The target is the ethanolamine utilization protein EutQ.

Target sequence: MTGVTVTKPSYSAAEDRDFGPAKIEHRTAGTALSKLGTYFMVFQEDFYSDPWQLQYEESIFVIKGQLRIREGDKVTVGDPGDLVVLPKGVIVEYGGDIGTEVVLSITPVNWRDEI

Starting antibody Fv, numbered sequentially along each chain: VH: DVQLQESGPSLVKPSQTLSLTCSVTGDSSKILFLSWIRKFPGNRLEYMGYVIINGTASYNPSLKSRISITRDTSKNQYYLDLNSVTTEDTATYYCANRHGYYWGQGTLVTVSA VL: DIVLTQSPATLSVTPGNSVSLSCRASQSVRAELHWYQQKSHESPRLLIKYAKRRESGIPSRFRGRGRGTRFRLSINSVETEDFGMYFCQQSFEFPTTFGGGTKLEIK

Modelled complex:
């Protein structure tokens, strides 16, 4: 609850969880941010998540590998350096090559409180 | 828990439109995509197409000018229309979700004069 | 369309023995190959997603493997409830396609 802070990668059991084919870490958990949530994901398996309808706005920056976002029968590809943007309400499945790393941010991070 | 159930006529004449309904009961929020699949005599399965709850649909090109898949979210119902049927459209018709976790029990539709 | 070729068309087996079913794709589907079981007068039942991911409630005697164009489903120590049709399905490229099936029957 202070000013500027740094969070470091930990992938701890308390913060980490599986999200479909990926391990995900809420990198802004426990920080002073109340609206913006930032997560790091590492794709560990080669499959697509179940369809999810976004309850928030989301951006995904691709660090390495290849991200694939599937919308019905259409796939949007993200390569390293790309920014993939997902508006609230889209219905997508998340996939990527094994070893793909991304950072994603959502707003509002407390979207579960609104539903 | 989700249940899917197909309904509609079991007999359709050639050249007519085959129309089926898939009704969703239970936790319908788990169904974001609804697919139609048919199984011909001889155990061949064909994926016909899907509709997403936002209304977007995609169809197998083999059926493209004859097929329509729609939905009514207020009724939790999904519809298959297949125009200009022939005896080769005789099959058991299933509705299922995107990833194949939930299937209806299937309904046999015979196309015969 | 991606063609899936299943072999053999029919497997006759005595309960307690093990079997292996083959599915070959006409082009790579990566790991997007899924296995279904369908018994007489029943709807298809999902067994394996993405080549090797066993679905909840599926006995451990069912095991999937493969990547690319060659896939197998193994059933160790076949039980009487396992007899029926087995289909592979790819989801890599629309339209989704199915193999022609392998019938597992009692010897």
């Amino acid at each position: 609850m202070t000013g500027v802070t740094v969070t470091k990668p930990s992938y701890s059991a308390a913060e980490d969880r599986d999200f479909g084919p990926a391990k995900i870490e809420h990198r802004t958990a426990g920080t002073a941010l109340s609206k913006l949530g930032t997560y790091f994901m590492v794709f560990q398996e080669d499959f697509y998540s179940d369809p999810w309808q976004l309850q928030y706005e989301e951006s995904i920056f691709v660090i390495k590998g290849q991200l694939r976002i599937r919308e019905g029968d259409k796939v949007t590809v993200g390569d390293p350096g790309d920014l993939v943007v997902l508006p609230k309400g889209v219905i997508v499945e998340y996939g990527g090559d094994i070893g793909t790393e991304v950072v994603l941010s959502i707003t509002p991070v407390n979207w579960r409180d609104e539903i | 828990d989700v249940q899917l159930q197909e309904s509609g006529p079991s007999l359709v004449k050639p050249s007519q439109t085959l129309s089926l309904t898939c009704s969703v009961t239970g936790d319908s929020s788990k169904i974001l995509f609804l697919s139609w699949i048919r199984k011909f005599p001889g155990n061949r399965l064909e994926y016909m197409g899907y509709v997403i709850i936002n209304g977007t649909a995609s169809y197998n090109p083999s059926l493209k000018s004859r097929i329509s898949i729609t939905r009514d979210t207020s009724k939790n119902q999904y519809y298959l229309d297949l125009n200009s049927v022939t005896t080769e459209d005789t099959a058991t018709y299933y509705c299922a979700n995107r990833h194949g976790y939930y299937w209806g029990q299937g309904t046999l539709v015979t196309v015969s004069a | 369309d991606i063609v899936l070729t299943q072999s053999p068309a029919t497997l006759s087996v005595t309960p307690g023995n093990s079997v292996s079913l083959s599915c070959r794709a006409s082009q790579s589907v990566r790991a997007e190959l899924h296995w279904y079981q369908q018994k007489s007068h029943e709807s298809p039942r999902l067994l394996i997603k993405y080549a090797k991911r066993r679905e909840s409630g599926i006995p451990s005697r069912f095991r999937g493997r493969g990547r690319g164009t060659r896939f197998r489903l193994s059933i160790n120590s076949v039980e009487t409830e396992d007899f029926g049709m087995y289909f592979c399905q790819q989801s890599f490229e629309f339209p989704t396609t199915f193999g022609g099936g392998t019938k597992l029957e009692i010897k």

All structures and outcomes described here come from a structural model and have not been checked by experiment.

## Round 1: heavy Leu32

Editing heavy Leu32 to His, in CDR-H1, was predicted to weaken binding. The leucine had rested against the target's Pro51, Trp52 and Ile91, a largely nonpolar patch. Histidine still met Pro51 and Ile91 but lost Trp52, and its flat, polar ring probably suited this surface less well. The starting design remained the incumbent.

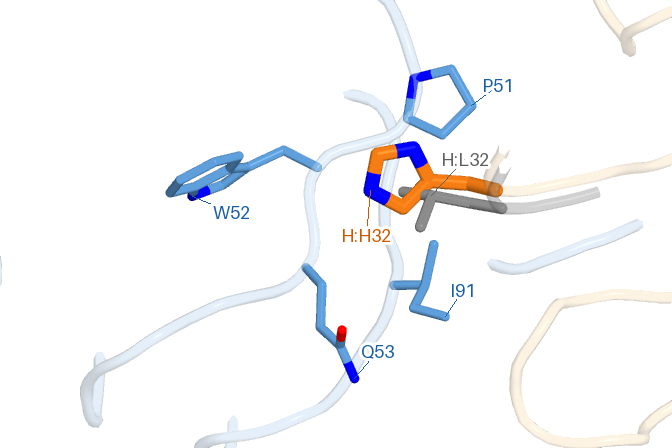
Heavy Leu32 to His, with the old side chain in gray, the new one in orange and target Pro51, Trp52, Gln53 and Ile91 in blue. Here and below, any dashes link polar atoms that lie close in one sampled model; the description keeps to bonds found in a majority of the models.

## Round 2: heavy Arg98 and light Glu32

Heavy Arg98 to Tyr, together with light Glu32 to Gly, greatly reduced predicted binding. In CDR-H3, the arginine had formed a salt bridge with target Glu93 and a hydrogen bond to the backbone of Gly72. In CDR-L1, the glutamate had paired with target Arg70 and leaned on Tyr48. The model could not place the variant reliably. Removing both charges may explain this, but their shares could not be separated. Both edits were dropped.

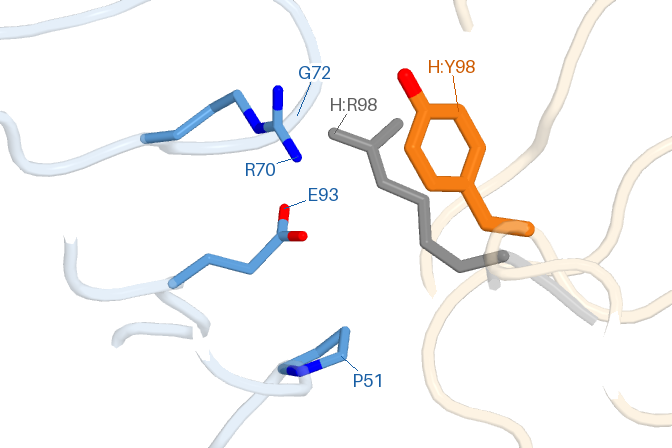
Heavy Arg98 to Tyr, overlaid on the earlier design's pose, with target Pro51, Arg70, Gly72 and Glu93.

## Round 3: heavy His99

Predicted binding improved with heavy His99 to Thr, in CDR-H3. Histidine had touched the target's Asp50 and Pro51 and hydrogen bonded to Glu93, whereas threonine kept only the contact with Asp50. Heavy Tyr101 also lost its hydrogen bond to target Asp50. These losses do not explain the gain, although a smaller residue may have sat more easily here. The variant became the incumbent.

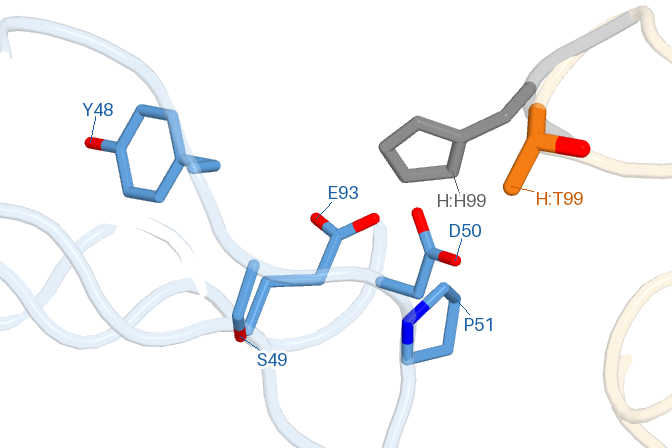
Heavy His99 to Thr, with target Tyr48, Ser49, Asp50, Pro51 and Glu93.

## Round 4: heavy Leu32

Shortening heavy Leu32 to Val reduced predicted binding. Like histidine, valine touched target Pro51 and Ile91 but missed Trp52. Heavy Ile52 and Asn54 picked up contact with target Ile91, while heavy Phe33 lost it and heavy Arg98 no longer packed against target Pro51 and Gly72. Being nonpolar was apparently not enough without leucine's reach, and leucine stayed.

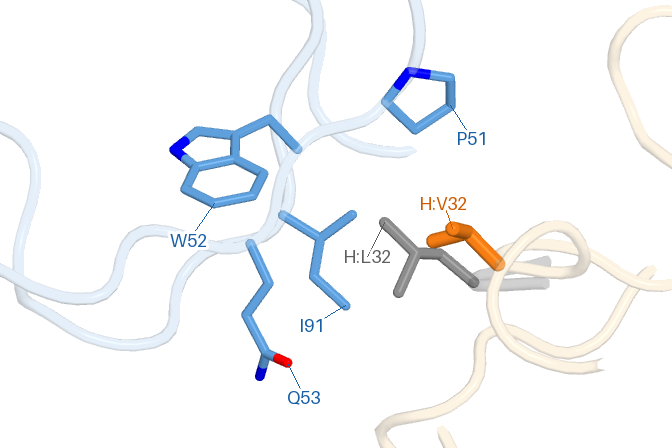
Heavy Leu32 to Val, with target Pro51, Trp52, Gln53 and Ile91.

## Round 5: heavy Ile52 and light Ser91

Heavy Ile52 to Val and light Ser91 to Gln left predicted binding about the same. The CDR-H2 isoleucine had only grazed target Gly72 and Ile91, and valine still brushed Ile91. Light residue 91, in CDR-L3, bonded to target Arg70 through its own backbone, which glutamine could do equally well. Light Tyr50 gained a hydrogen bond to the backbone of target Tyr48 without evident benefit. Neither edit was kept.

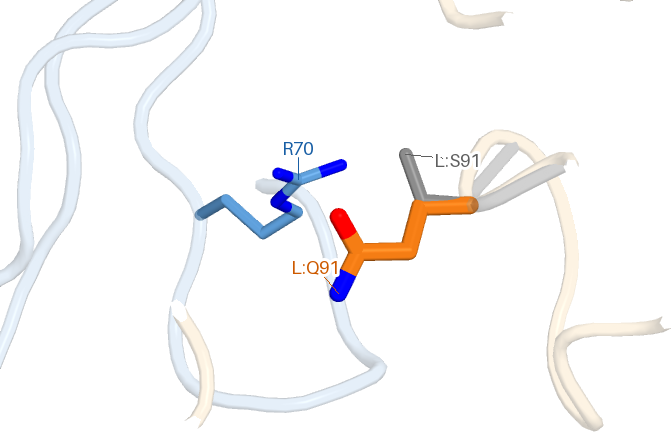
Light Ser91 to Gln, with target Arg70.

## Round 6: heavy Phe33

Heavy Phe33 to Tyr, in CDR-H1, was predicted to strengthen binding. The ring stayed against target Pro51 and Gly72, and the added hydroxyl hydrogen bonded to the Gly72 backbone. Contact with target Ile91 passed from this ring to heavy Ile52. Glycine leaves its backbone accessible, so a polar tip on the ring probably suited the spot. Tyr33 joined Thr99 in the incumbent's heavy chain.

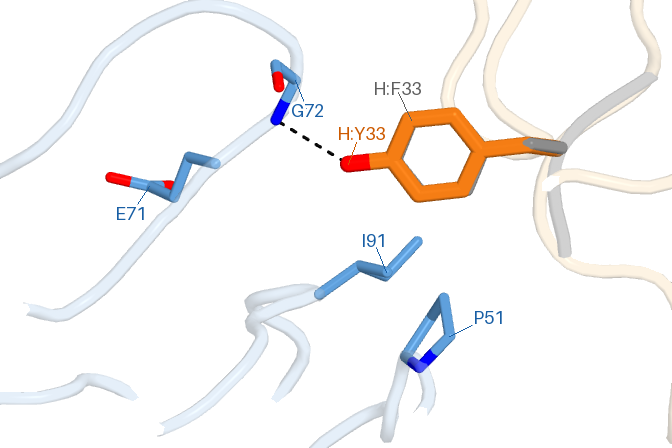
Heavy Phe33 to Tyr, with target Pro51, Glu71, Gly72 and Ile91.

## Round 7: heavy Ile53

Trimming heavy Ile53 to Val, in CDR-H2, made little difference to predicted binding. Its packing against target Ile91 faded to a glancing touch, while heavy Arg98 gained packing against target Glu93. The extra methyl group of isoleucine seemed to contribute little, and the incumbent stood.

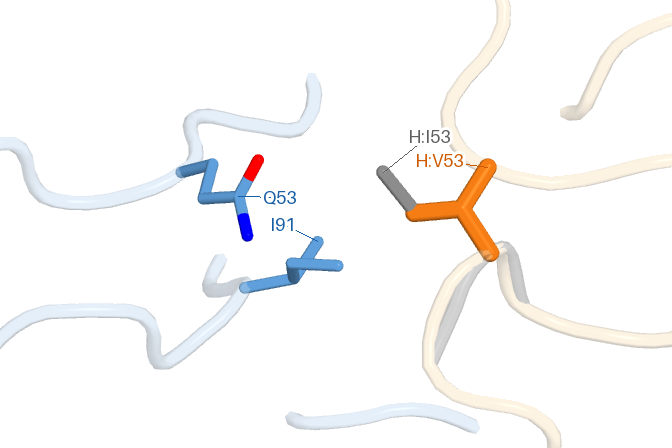
Heavy Ile53 to Val, with target Gln53 and Ile91.

## Round 8: heavy Arg98 and light Arg53

Binding was predicted to weaken with heavy Arg98 to Gln and light Arg53 to Met. Glutamine still touched target Pro51 but lost the salt bridge to Glu93 and the bond to the Gly72 backbone. Methionine, in CDR-L2, stayed on target Phe47 but could not pair with Glu45, which light Lys52 took over. That substitute makes the heavy edit the likelier cause, though it was not tested alone. Both arginines were retained.

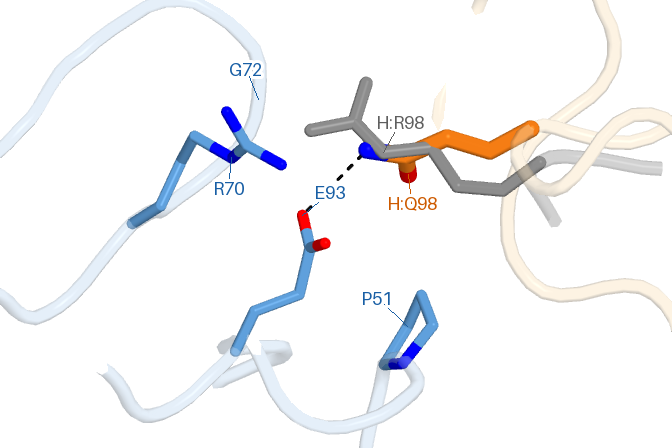
Heavy Arg98 to Gln, with target Pro51, Arg70, Gly72 and Glu93.

## Round 9: heavy Thr99 and light Tyr50

With heavy Thr99 to Ala and light Tyr50 to Asn, predicted binding was essentially unchanged. Alanine hardly reached target Asp50, but heavy Tyr101 regained packing and a hydrogen bond there. Asparagine, in CDR-L2, kept the tyrosine's contact with target Phe47 and lost Tyr48, and light Arg53 lost its salt bridge to target Glu45. Gains and losses may have cancelled. The pair was not adopted.

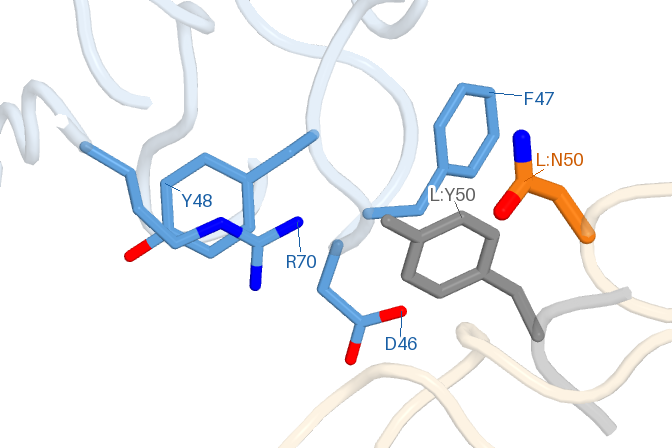
Light Tyr50 to Asn, with target Asp46, Phe47, Tyr48 and Arg70.

## Round 10: light Ala31

Light Ala31 to Ser, in CDR-L1, had no clear effect on predicted binding. Alanine had scarcely touched target Asp46, and serine hydrogen bonded to its backbone. Such a bond can be worth little when it merely replaces one to water, which may have happened here. Alanine stayed.

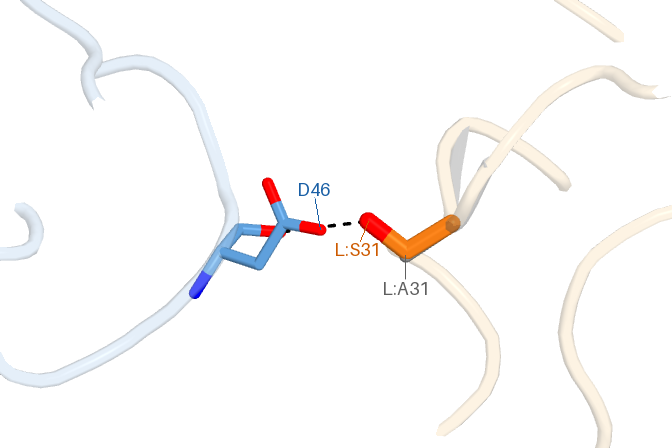
Light Ala31 to Ser, with target Asp46.

## Round 11: heavy Tyr50

Predicted binding was reduced by heavy Tyr50 to Thr, in CDR-H2. Tyrosine had lain against target Gly72 and hydrogen bonded to the backbone of Asp73, whereas threonine made no lasting contact. Heavy Ile52 also came off target Ile91, and heavy Arg98 off target Pro51. Threonine offers a hydroxyl too, but was probably too short to reach this target loop. The edit was discarded.

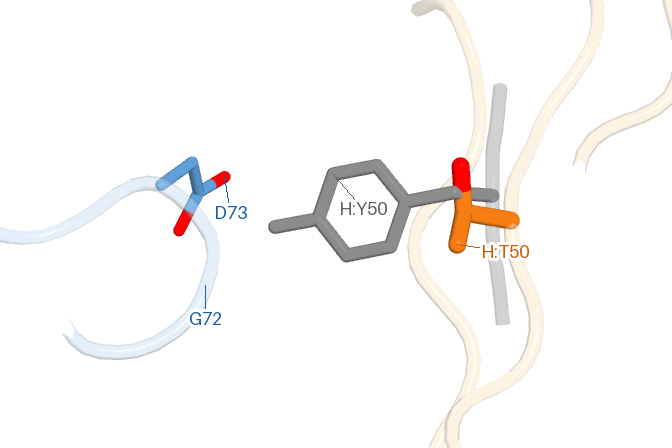
Heavy Tyr50 to Thr, with target Gly72 and Asp73.

## Round 12: heavy Ile53 and Ser58

Two CDR-H2 edits, heavy Ile53 to Pro and Ser58 to Gly, were predicted to weaken binding. Proline preserved the packing on target Ile91, but glycine gave up serine's hydrogen bond to target Asp73. That loss could account for the result, as could the effect of a rigid proline or flexible glycine on the loop's shape. Neither edit was carried forward.

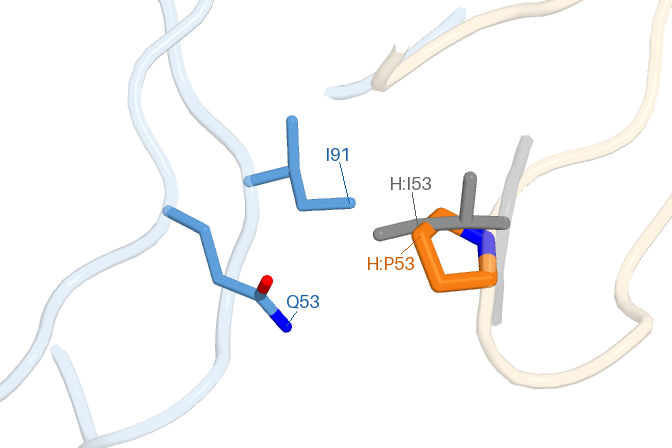
Heavy Ile53 to Pro, with target Gln53 and Ile91.

## Round 13: heavy Leu32

Heavy Leu32 to Gly sharply reduced predicted binding. With no side chain, the position lost target Pro51 and Trp52 and only skimmed Ile91. A new hydrogen bond from heavy Tyr33 to the backbone of target Ile91 did not compensate. Histidine and valine had covered part of the patch and cost less, suggesting that filling it mattered. The incumbent kept its leucine.

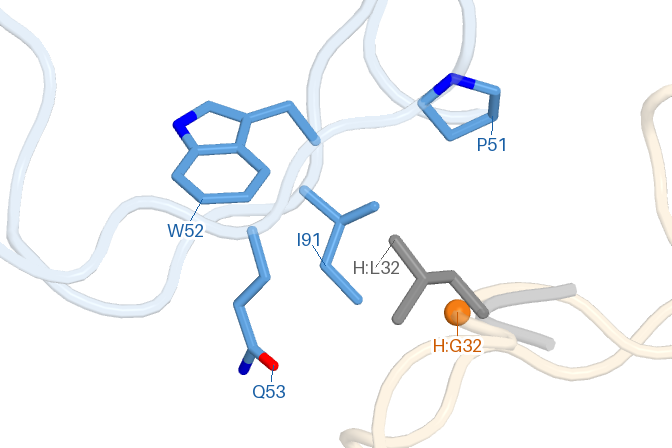
Heavy Leu32 to Gly, with target Pro51, Trp52, Gln53 and Ile91.

## Round 14: heavy Tyr33 and light Arg30

Reverting heavy Tyr33 to Phe while editing light Arg30 to Ala reduced predicted binding. Phenylalanine regained target Ile91 but lost the hydrogen bond to the Gly72 backbone. In CDR-L1, alanine gave up the arginine's salt bridge to target Asp46, and light Ser91 lost its backbone bond to target Arg70. The result agreed with round 6 on the hydroxyl's value, though the light edit may have contributed. Both were set aside.

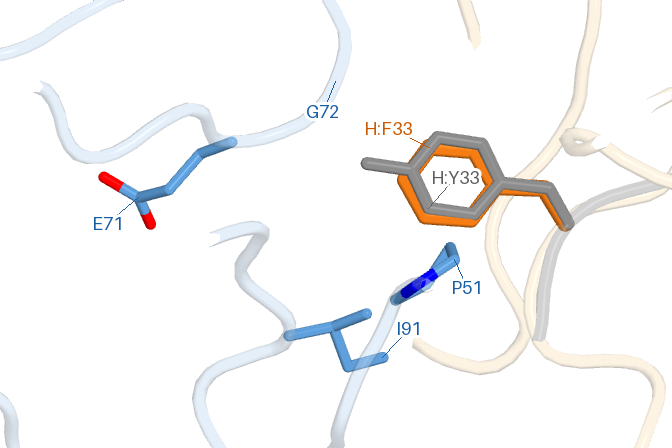
Heavy Tyr33 to Phe, with target Pro51, Glu71, Gly72 and Ile91.

## Round 15: heavy Ile52 and light Phe94

Pairing heavy Ile52 to Thr with light Phe94 to Ser improved predicted binding. Threonine still packed on target Ile91, and serine, in CDR-L3, on target Asp73. Around them CDR-H2 rearranged: heavy Asn54 gained hydrogen bonds to target Gln53 and the Gly89 backbone, and heavy Ile53 left target Ile91. Heavy Tyr50 traded its Gly72 contact and Asp73 backbone bond for packing on Asp73. The smaller, polar residues may have let the loops settle better, but neither could be credited alone. Both entered the incumbent.

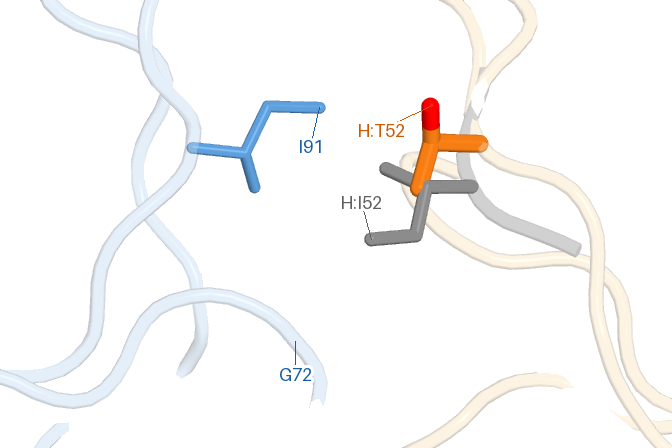
Heavy Ile52 to Thr, with target Gly72 and Ile91.

## Round 16: light Arg30

Predicted binding barely moved with light Arg30 to Gly. In this incumbent the arginine paired with target Asp97 but also lay near the like charge of target Arg68. Glycine made no stable contact, so attraction and repulsion may have vanished together. This hinted that the heavy edit had mattered more in round 14. The incumbent was left as it was.

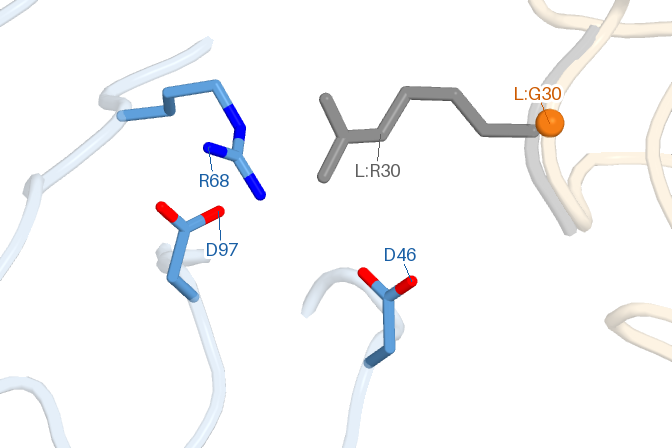
Light Arg30 to Gly, with target Asp46, Arg68 and Asp97.

## Round 17: heavy Tyr101

Heavy Tyr101 to Arg, in CDR-H3, left predicted binding roughly level. A salt bridge to target Asp50 replaced the tyrosine's hydrogen bond and packing there. Heavy Tyr50 gained hydrogen bonds to target Asp73, and contact with target Pro51 shifted from heavy Thr99 to Arg98. Asp50 appeared to accept a neutral or a charged partner equally, and tyrosine was kept.

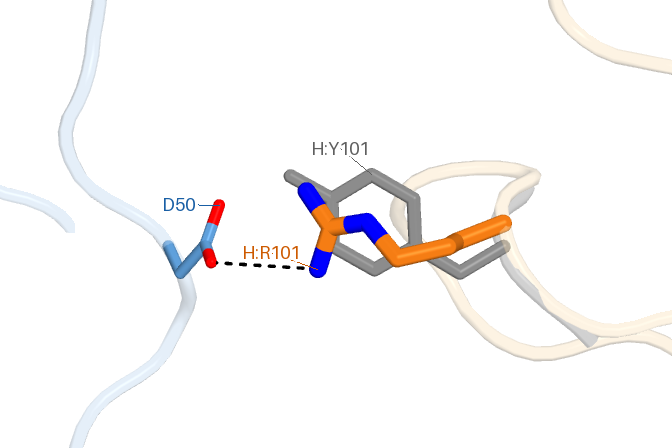
Heavy Tyr101 to Arg, with target Asp50.

## Round 18: light Ser94

After light Ser94 to Thr, predicted binding was much as before. Threonine kept the packing on target Asp73 and added a hydrogen bond to it, as did heavy Tyr50. That aspartate already had a partner in heavy Ser58, so further donors may have added little. Serine remained.

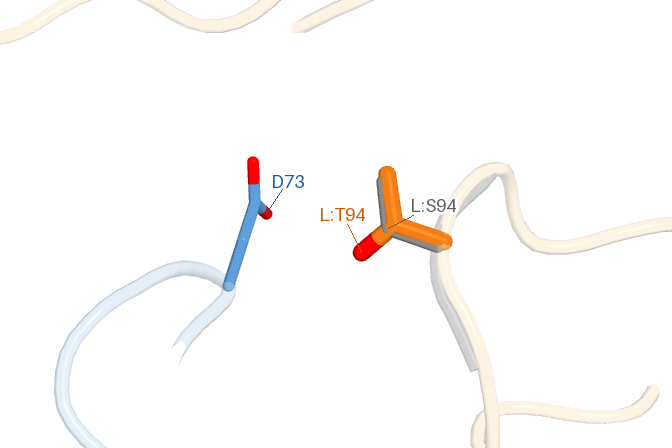
Light Ser94 to Thr, with target Asp73.

## The final design

The best design was the incumbent from round 15, carrying heavy Phe33 to Tyr, Ile52 to Thr and His99 to Thr, and light Phe94 to Ser. Its predicted binding was greatly improved over the start, and its interface was modelled with confidence.

Final sequence: VH: DVQLQESGPSLVKPSQTLSLTCSVTGDSSKILYLSWIRKFPGNRLEYMGYVTINGTASYNPSLKSRISITRDTSKNQYYLDLNSVTTEDTATYYCANRTGYYWGQGTLVTVSA VL: DIVLTQSPATLSVTPGNSVSLSCRASQSVRAELHWYQQKSHESPRLLIKYAKRRESGIPSRFRGRGRGTRFRLSINSVETEDFGMYFCQQSFESPTTFGGGTKLEIK

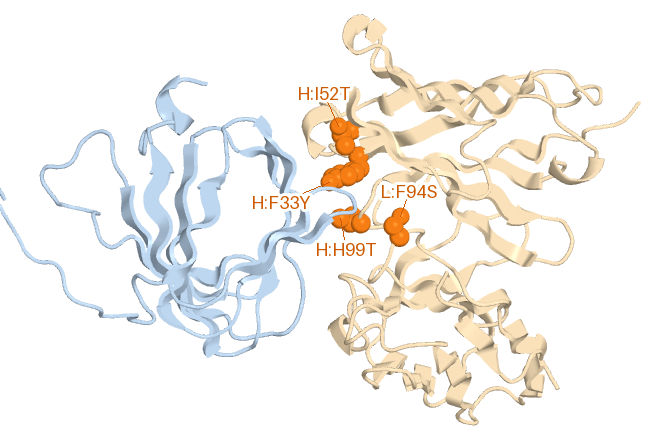
The final complex, with the target in pale blue, the binder in pale orange and side chains that differ from the start as orange spheres.

## What the target wants

The predictions favored a nonpolar side chain with leucine's reach at heavy 32, covering target Pro51, Trp52 and Ile91. Along the target's Gly72 and Asp73 loop, they favored tyrosine at heavy 33 for its backbone hydrogen bond, and the long tyrosine at heavy 50 over threonine. Threonine beat histidine at heavy 99, and small polar residues at heavy 52 and light 94 helped as a pair.

Paired edits also supported keeping heavy Arg98 against target Glu93 and Gly72, light Glu32 against target Arg70, and heavy Ser58 against target Asp73, though none was tested alone. There was more latitude at light 30, 31 and 91 and at heavy 101, and extra hydrogen bonds to target Asp46 or Asp73 brought no clear gain.

Above all, the predictions argued against shrinking heavy Leu32, shortening heavy Tyr50, or stripping out the charges that face target Glu93 and Arg70 together.